Target, a radical SAM domain protein from Fusobacteriota (possibly one domain of it): MKHYNIPVFISHFGCPNSCVFCNQKKITGIETDVTLDELEGIIEDYLKTLPKESRKEVAFFGGTFTGISIDLQRNYLEVVKRYIDRGLIDGIRMSTRPDYISREILLMLKEYGVTTIELGVQSLDPKVLELSGRGYSPEKVYEASLMIKESGINLGIQLMPGLPGSTDEKDFISAKKVVGIGPDMVRIYPTLVINGTQMEKLYYKGSFVPMTLKEAVERVVPIYALFEKEGINIIRVGLQPSEDIREDGVIVSGPFHPSFRELVEGEIYFRFLSQKKDKEGNLHIKANEKNISKIVGNRGINKKNLGKNFKISIDNNLSLKKISVNGNLITREEILNGVIIR

Starting design, a 92-residue minibinder: GEAEEKKRRLLSLFERMFFGFGNYLDEEDLEKHFELREEFQEFVAERREVTQEDVFEFFESFFDKHPDYFEKNKPFYLMLLQMQRILQKFLQ

Predicted structure:
Amino acid sequence: MKHYNIPVFISHFGCPNSCVFCNQKKITGIETDVTLDELEGIIEDYLKTLPKESRKEVAFFGGTFTGISIDLQRNYLEVVKRYIDRGLIDGIRMSTRPDYISREILLMLKEYGVTTIELGVQSLDPKVLELSGRGYSPEKVYEASLMIKESGINLGIQLMPGLPGSTDEKDFISAKKVVGIGPDMVRIYPTLVINGTQMEKLYYKGSFVPMTLKEAVERVVPIYALFEKEGINIIRVGLQPSEDIREDGVIVSGPFHPSFRELVEGEIYFRFLSQKKDKEGNLHIKANEKNISKIVGNRGINKKNLGKNFKISIDNNLSLKKISVNGNLITREEILNGVIIR
Amino acid sequence: GEAEEKKRRLLSLFERMFFGFGNYLDEEDLEKHFELREEFQEFVAERREVTQEDVFEFFESFFDKHPDYFEKNKPFYLMLLQMQRILQKFLQ
């Protein structure tokens, strides 16, 4: 059964912190939040177009939902709750900060049918968190994560590789710590530079240099492989830079690509296969047709870079978790292990 | 100018919606979603002033050219129409 989000844009600022990747000030003068009637209309419109037999979550975005007043939270939640009670909507998804979670808030959210909370963690390196102005410690992340899991709410974790002060090692260690938390899902967002942020100022001073697309793909490969090996669902790679973008919120610099996951997958296969040529330099691959694009890479780059002796053919008797490399069956886990070990 | 400020506000709203909706679209739709962003940025840049009607006409034209994307993402377009108050405020 396919899962669909019903995204609801709420434009008012709910976070008081001055993160370097966020807009520096609360958005003032924005009195244009979705009304309760408009929320109902959005839900009704989606219900007309989404498959009847599908899992549907209303997803609040554009701010930190648990950072707005409790009465406003209840008002929005009550609208959605009516659809949940009628069996038309299966739950509610939201993003928030680790320091905006308490057992009292979670009890209320659970009562109203909240099914998924995604924590904007960004990093679990204390220095990276400090330099990013997040305003909480790794300990707060562990505490919030435990509370969410104990409440029976699905836990999502968002990481931002490439923040100021980060390194390959620090970002990978953060990913290992996230594995220890045991979230149900993760999002991996390589860091972008956006107008109207403190990071933009650091960028123009030369104090922060964002990763190139190539560097970001290379940074993400071992993280992605670790999460997949550990059975953690990677629901997104690349995109959303900040929820608090103000009027000049356009991308200034950084790794931005619509097919970021495909770039990561292709690089995983490239790294593994480039070491698997036989004595004569041949590399003959058989794979399920659904795996071919990952192996050849975005725009066929791996086919080009592996050379003339690279040949690939379809064998639909192979599962999605196996490929044949010069006649030897190789599992996805073996491939992933090859890129995790540094 | 006032016209330039209104265009900056419009682009900022669009970027927030672009990223927000992009994070919840199927990954297979992201190529078209990026194309929408580039075309919208060009549409705004080509005009001295952008009215609410211009914005809705842009989306209608884009979706007419991309029927598969439109059918999957029709509620986004409908939500924009229902957010007329928000669009008017940003274009005021």

Binder helix 1 lies across the middle of the site, touching target strand residues P7, F9, A59 and F61 and a loop region running from L239 to F256. Helix 2 meets target F256 to S259 and the basic pair R236 and R261. Helix 5 runs along target T32, E38, D45, Y46 and T49. All structures and binding effects described here are computed predictions that experiments would have to confirm.

The first variant combines the binder substitutions F19->V and G20->Y and is inferior by the score to the starting design. F19 originally rests against target L239, Q240, P241, I251 and F256, while G20 only grazes target F61. Valine may underfill the first space, or tyrosine may crowd the second, but the variant cannot be placed reliably enough to tell. Neither substitution is kept.

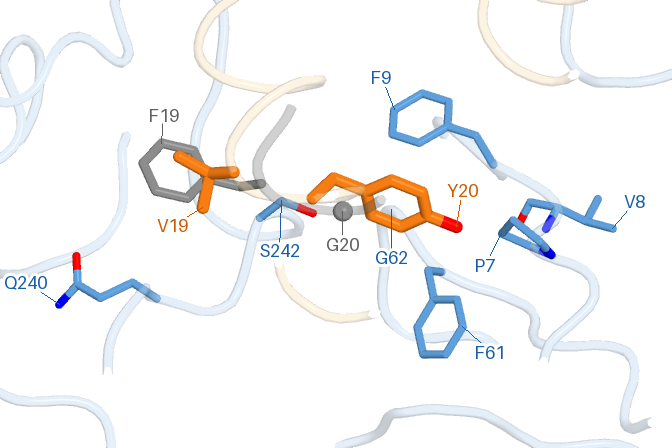
F19->V and G20->Y near target F9, F61 and Q240, with old side chains in gray, new ones in orange and target residues in blue. In every panel, a dashed line is a polar contact in that particular model; the description keeps to bonds found in a majority of the models.

F19->L alone is far superior by the score and becomes the working design. Leucine keeps the contacts with target L239, Q240 and I251 and trades P241 and F256 for S242 and I245. Nearby, binder E15 gains a hydrogen bond to the backbone of target I251. A nonpolar side chain somewhat smaller than phenylalanine probably lets helix 1 settle better against this loop.

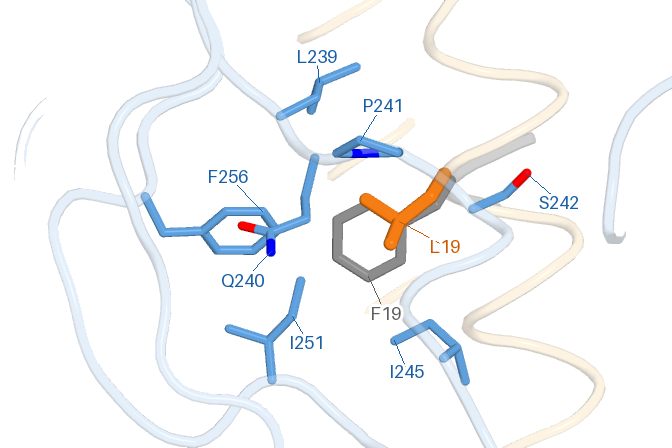
F19->L among target L239, Q240, S242, I245, I251 and F256.

With G20->V, F21->E and Y24->K, the next variant is far inferior by the score and is dropped. In the working design, binder F21 touches target P7, and Y24 covers target N5, P7, A59 and F61. No dependable bound arrangement emerges for the variant. Burying charges on this largely nonpolar surface is a likely cost, although added bulk at position 20 may contribute.

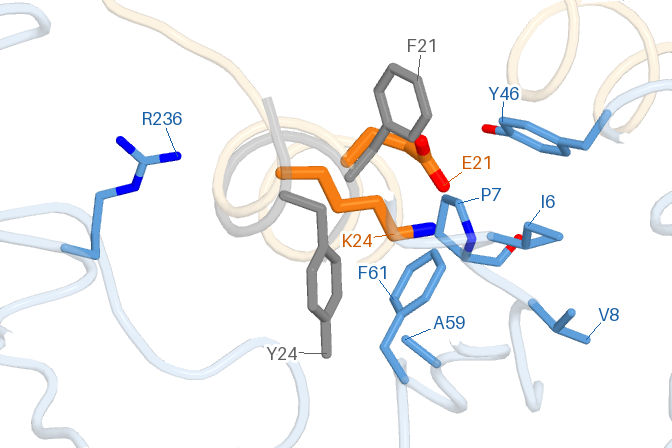
Y24->K and F21->E, laid onto the earlier design's pose, near target P7, A59 and F61.

S12->A, R16->E and M79->V together prove inferior by the score. Alanine cannot make the serine's hydrogen bonds to the backbone of target R246, D248 and G249. Glutamate bonds to target S242 but gives up the arginine's reach to F9, F13 and the backbone of I10, S11 and G62. Valine loses the methionine's packing against target P7 and F61. Any of these losses could matter, and the working design stands.

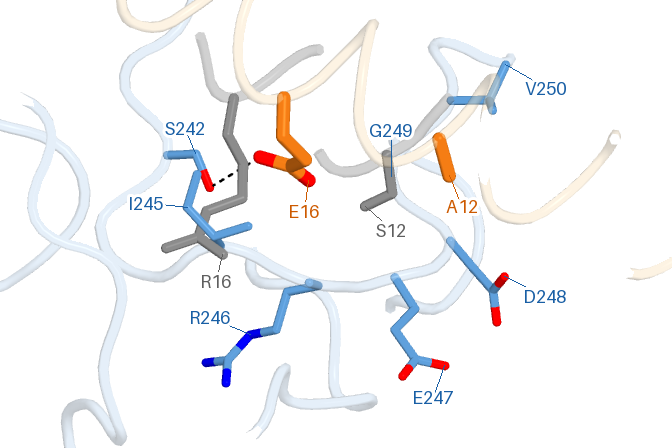
R16->E and S12->A beside target S242 and the loop from I245 to V250.

Pairing M79->D with I86->T in helix 5 gives a variant that is far inferior by the score. Aspartate leaves target P7 and F61 and only brushes Y46, threonine retains little contact with target T32, and the binder shifts on the site. Replacing a packed methionine with a short, charged side chain is the likelier cause, though this pair alone cannot establish that.

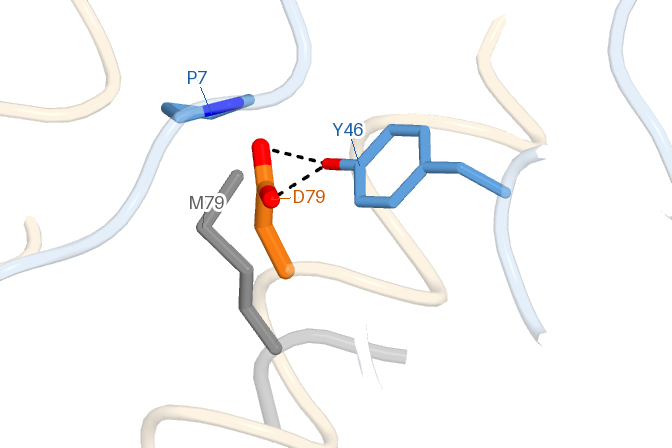
M79->D near target P7 and Y46, with the old binder laid onto the new pose.

The variant carrying L81->K and I86->T is about level with the working design by the score and is not adopted. Position 81 makes no lasting contact with the target as either residue. T86 still lies against target T32 and adds a hydrogen bond to its backbone. Threonine therefore seems tolerable here, which points to M79->D as the source of the preceding drop.

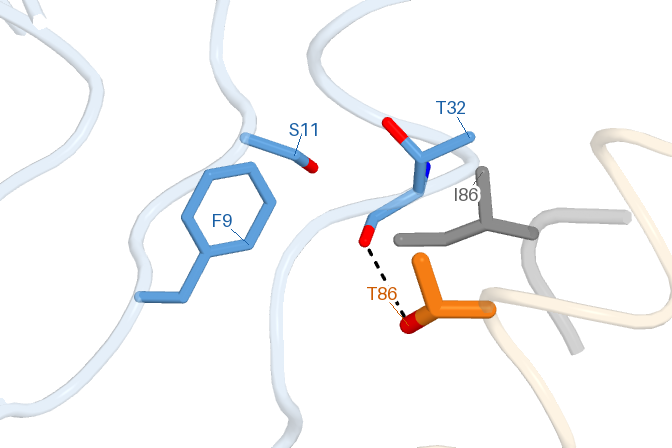
I86->T with target F9, S11 and T32.

When E27->D, M79->N and I86->T are combined, the result is far inferior by the score. Binder D27 preserves the salt bridges to target R236 and R261, whereas N79 loses target P7 and F61 and scarcely reaches I42. T86 drifts out of steady contact. Since the charge pairing survives, the polar residue at position 79 is again the main suspect.

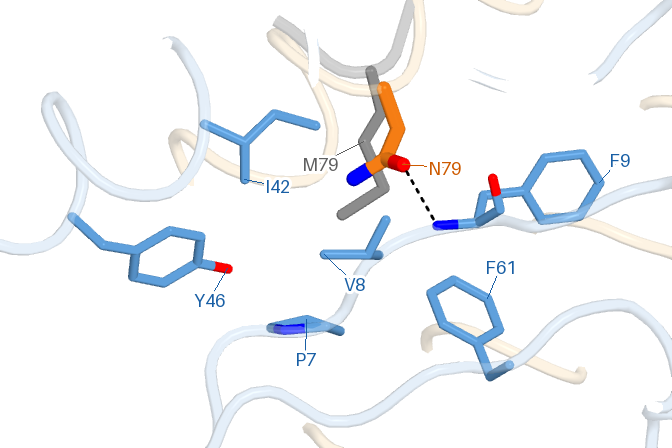
M79->N near target P7, I42, Y46 and F61.

On its own, S12->A is inferior by the score, so serine stays in the working design. The hydrogen bonds to the backbone of target R246, D248 and G249 disappear, and alanine only skims that loop. Binder R16 also loses contact with target F13. In this sequence context, the hydroxyl appears to provide a hold that the methyl group does not replace.

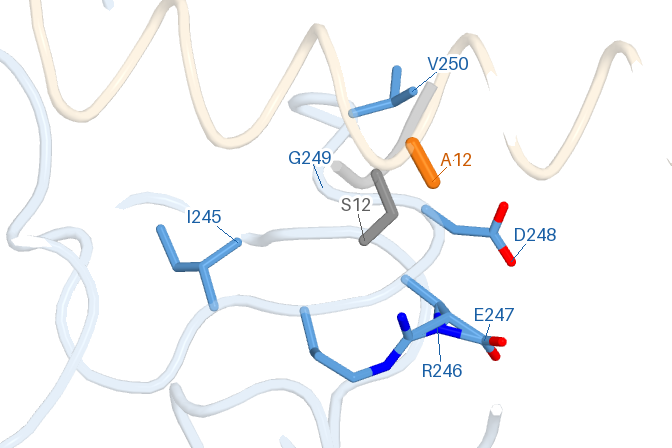
S12->A beside target R246, E247, D248 and G249.

A variant with L19->M, E27->Q and E31->Y is inferior by the score. Methionine reaches target F256 but loses S242 and I245. Neutral Q27 exchanges the salt bridges to target R236 and R261 for a hydrogen bond to the P258 backbone, and Y31 exchanges one to target R299 for a hydrogen bond to S259. Lost charge pairing is a plausible cause, but the binder also moves, and the effects cannot be separated.

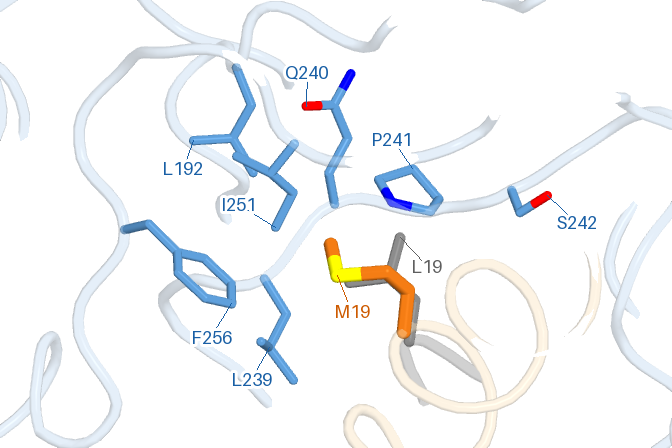
L19->M among target L239, Q240, I251 and F256.

The single substitution M79->D is far inferior by the score. Aspartate lies against target Y46 instead of P7 and F61, and in helix 1, binder S12 and E15 lose some of their contacts with the target loop. This change is thus sufficient for a large drop. Together with the valine and asparagine variants, it suggests that reaching the target's proline and phenylalanine rings takes a long, nonpolar side chain.

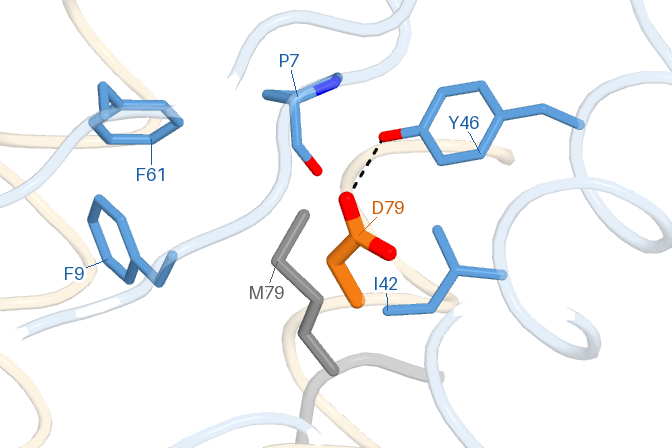
M79->D with target P7, F9, Y46 and F61.

Introducing L78->H, M79->R and K89->M leaves the design far inferior by the score. Histidine stays against target D45 and adds a hydrogen bond to it, while position 89 loses only a marginal contact with target T32. Arginine, although long, fails to keep the packing on target P7 and F61. Length without nonpolar character seems insufficient at position 79, though this substitution is not isolated.

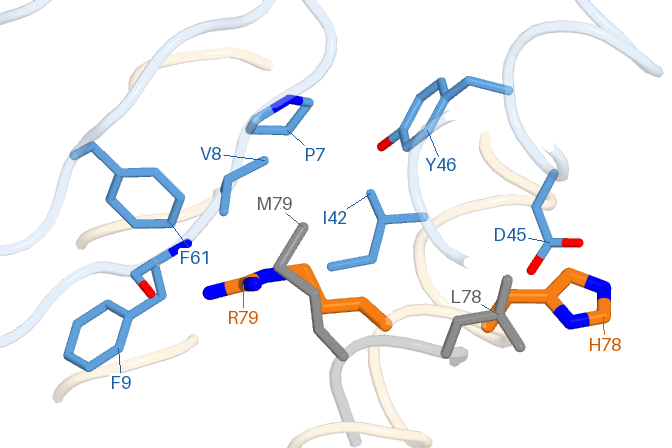
M79->R and L78->H near target P7, D45, Y46 and F61.

L11->A with Y24->F is superior by the score, and both enter the working design. Position 11 gives up a faint contact with target V250. F24 covers target N5, P7, A59 and F61 just as tyrosine does, while binder F21 gains target F9 and binder K74 gains target T49. Removing the hydroxyl may suit this mostly nonpolar patch, but the gain cannot be assigned to either substitution alone.

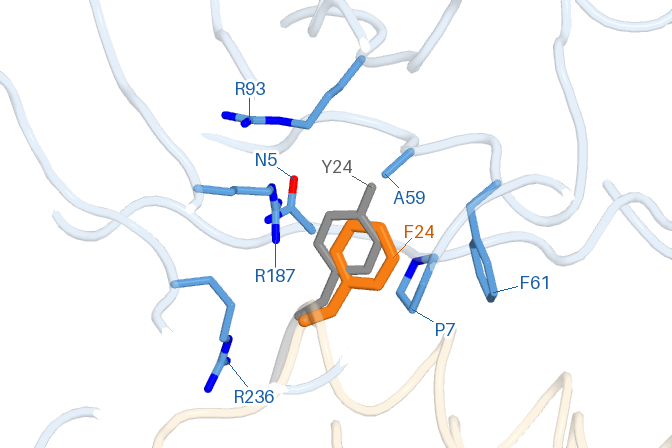
Y24->F against target N5, P7, A59 and F61.

S12->A, E27->D and F63->L together yield a variant that is superior by the score, and all three are carried forward. A12 lacks the serine's hydrogen bonds but sits against target D248 and G249. D27 pairs with both target R236 and R261, where E27 in the preceding working design pairs only with R261. Position 63 has no stable target contact before or after. Because S12->A alone is unfavorable in the earlier background, the benefit may come from the shorter acid, from an effect of L63 within the binder, or from the changed context.

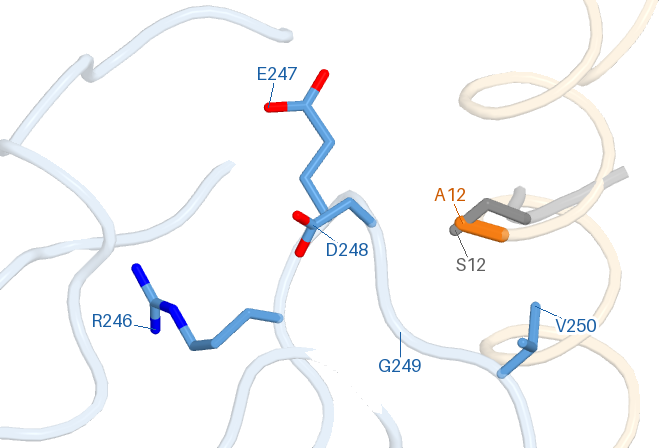
S12->A along the target loop from R246 to V250.

The combination of F21->V, F34->W and Q82->I is inferior by the score and is set aside. Valine keeps target F61 but loses P7 and F9. Tryptophan holds target F256, H257 and P258 but loses L239. Isoleucine touches target I42 and Y46, yet cannot make the glutamine's hydrogen bonds to the backbone of target P7 and F9. Each substitution gives something up, so the cost may be shared.

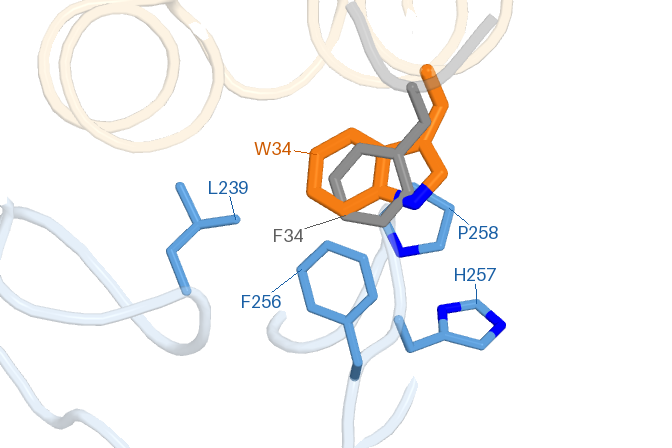
F34->W near target L239, F256, H257 and P258.

F18->Y leaves the score essentially unchanged, and the working design retains phenylalanine. Either ring rests on target F256, and the added hydroxyl finds no target partner. Binder A12 and E15 lose contacts with target G249 and I251, respectively, without an evident penalty.

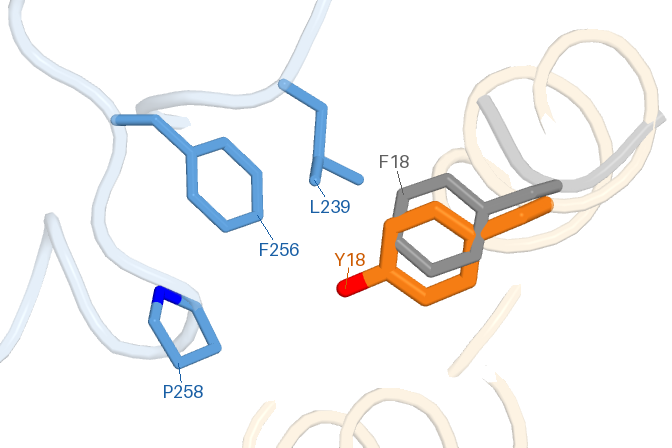
F18->Y with target L239, F256 and P258.

The best design overall carries L11->A, S12->A, F19->L, Y24->F, E27->D and F63->L. It is far superior by the score to the starting design, and its interface is predicted with confidence.

Final sequence: GEAEEKKRRLAALFERMFLGFGNFLDDEDLEKHFELREEFQEFVAERREVTQEDVFEFFESFLDKHPDYFEKNKPFYLMLLQMQRILQKFLQ

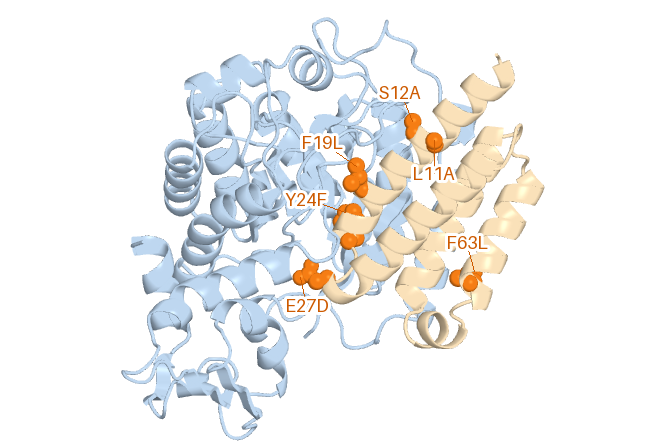
The final complex, with the target in pale blue, the binder in pale orange and side chains that differ from the start as orange spheres.

Against this target, the predictions favor a binder with a closely fitted nonpolar center. The clearest evidence is for leucine at position 19, against target L239, I245 and I251, and methionine at position 79, reaching target P7. Phenylalanines at 21 and 24 cover the target strand surface around P7 and F61, and those at 18 and 34 meet target F256, with tyrosine about as good at 18.

Around that center, the predictions favor an acid at position 27 facing target R236 and R261, and arginine at 16 and glutamine at 82 bonding to the target backbone, although these preferences rest on combined substitutions. The choice between serine and alanine at 12 depends on the accompanying changes, while positions 81 and 86 appear to tolerate polar residues. The main thing to avoid is a charged or polar residue at 79. Less directly, the predictions also disfavor charges at 21 and 24, added bulk at 20, and loss of the negative charge at 27.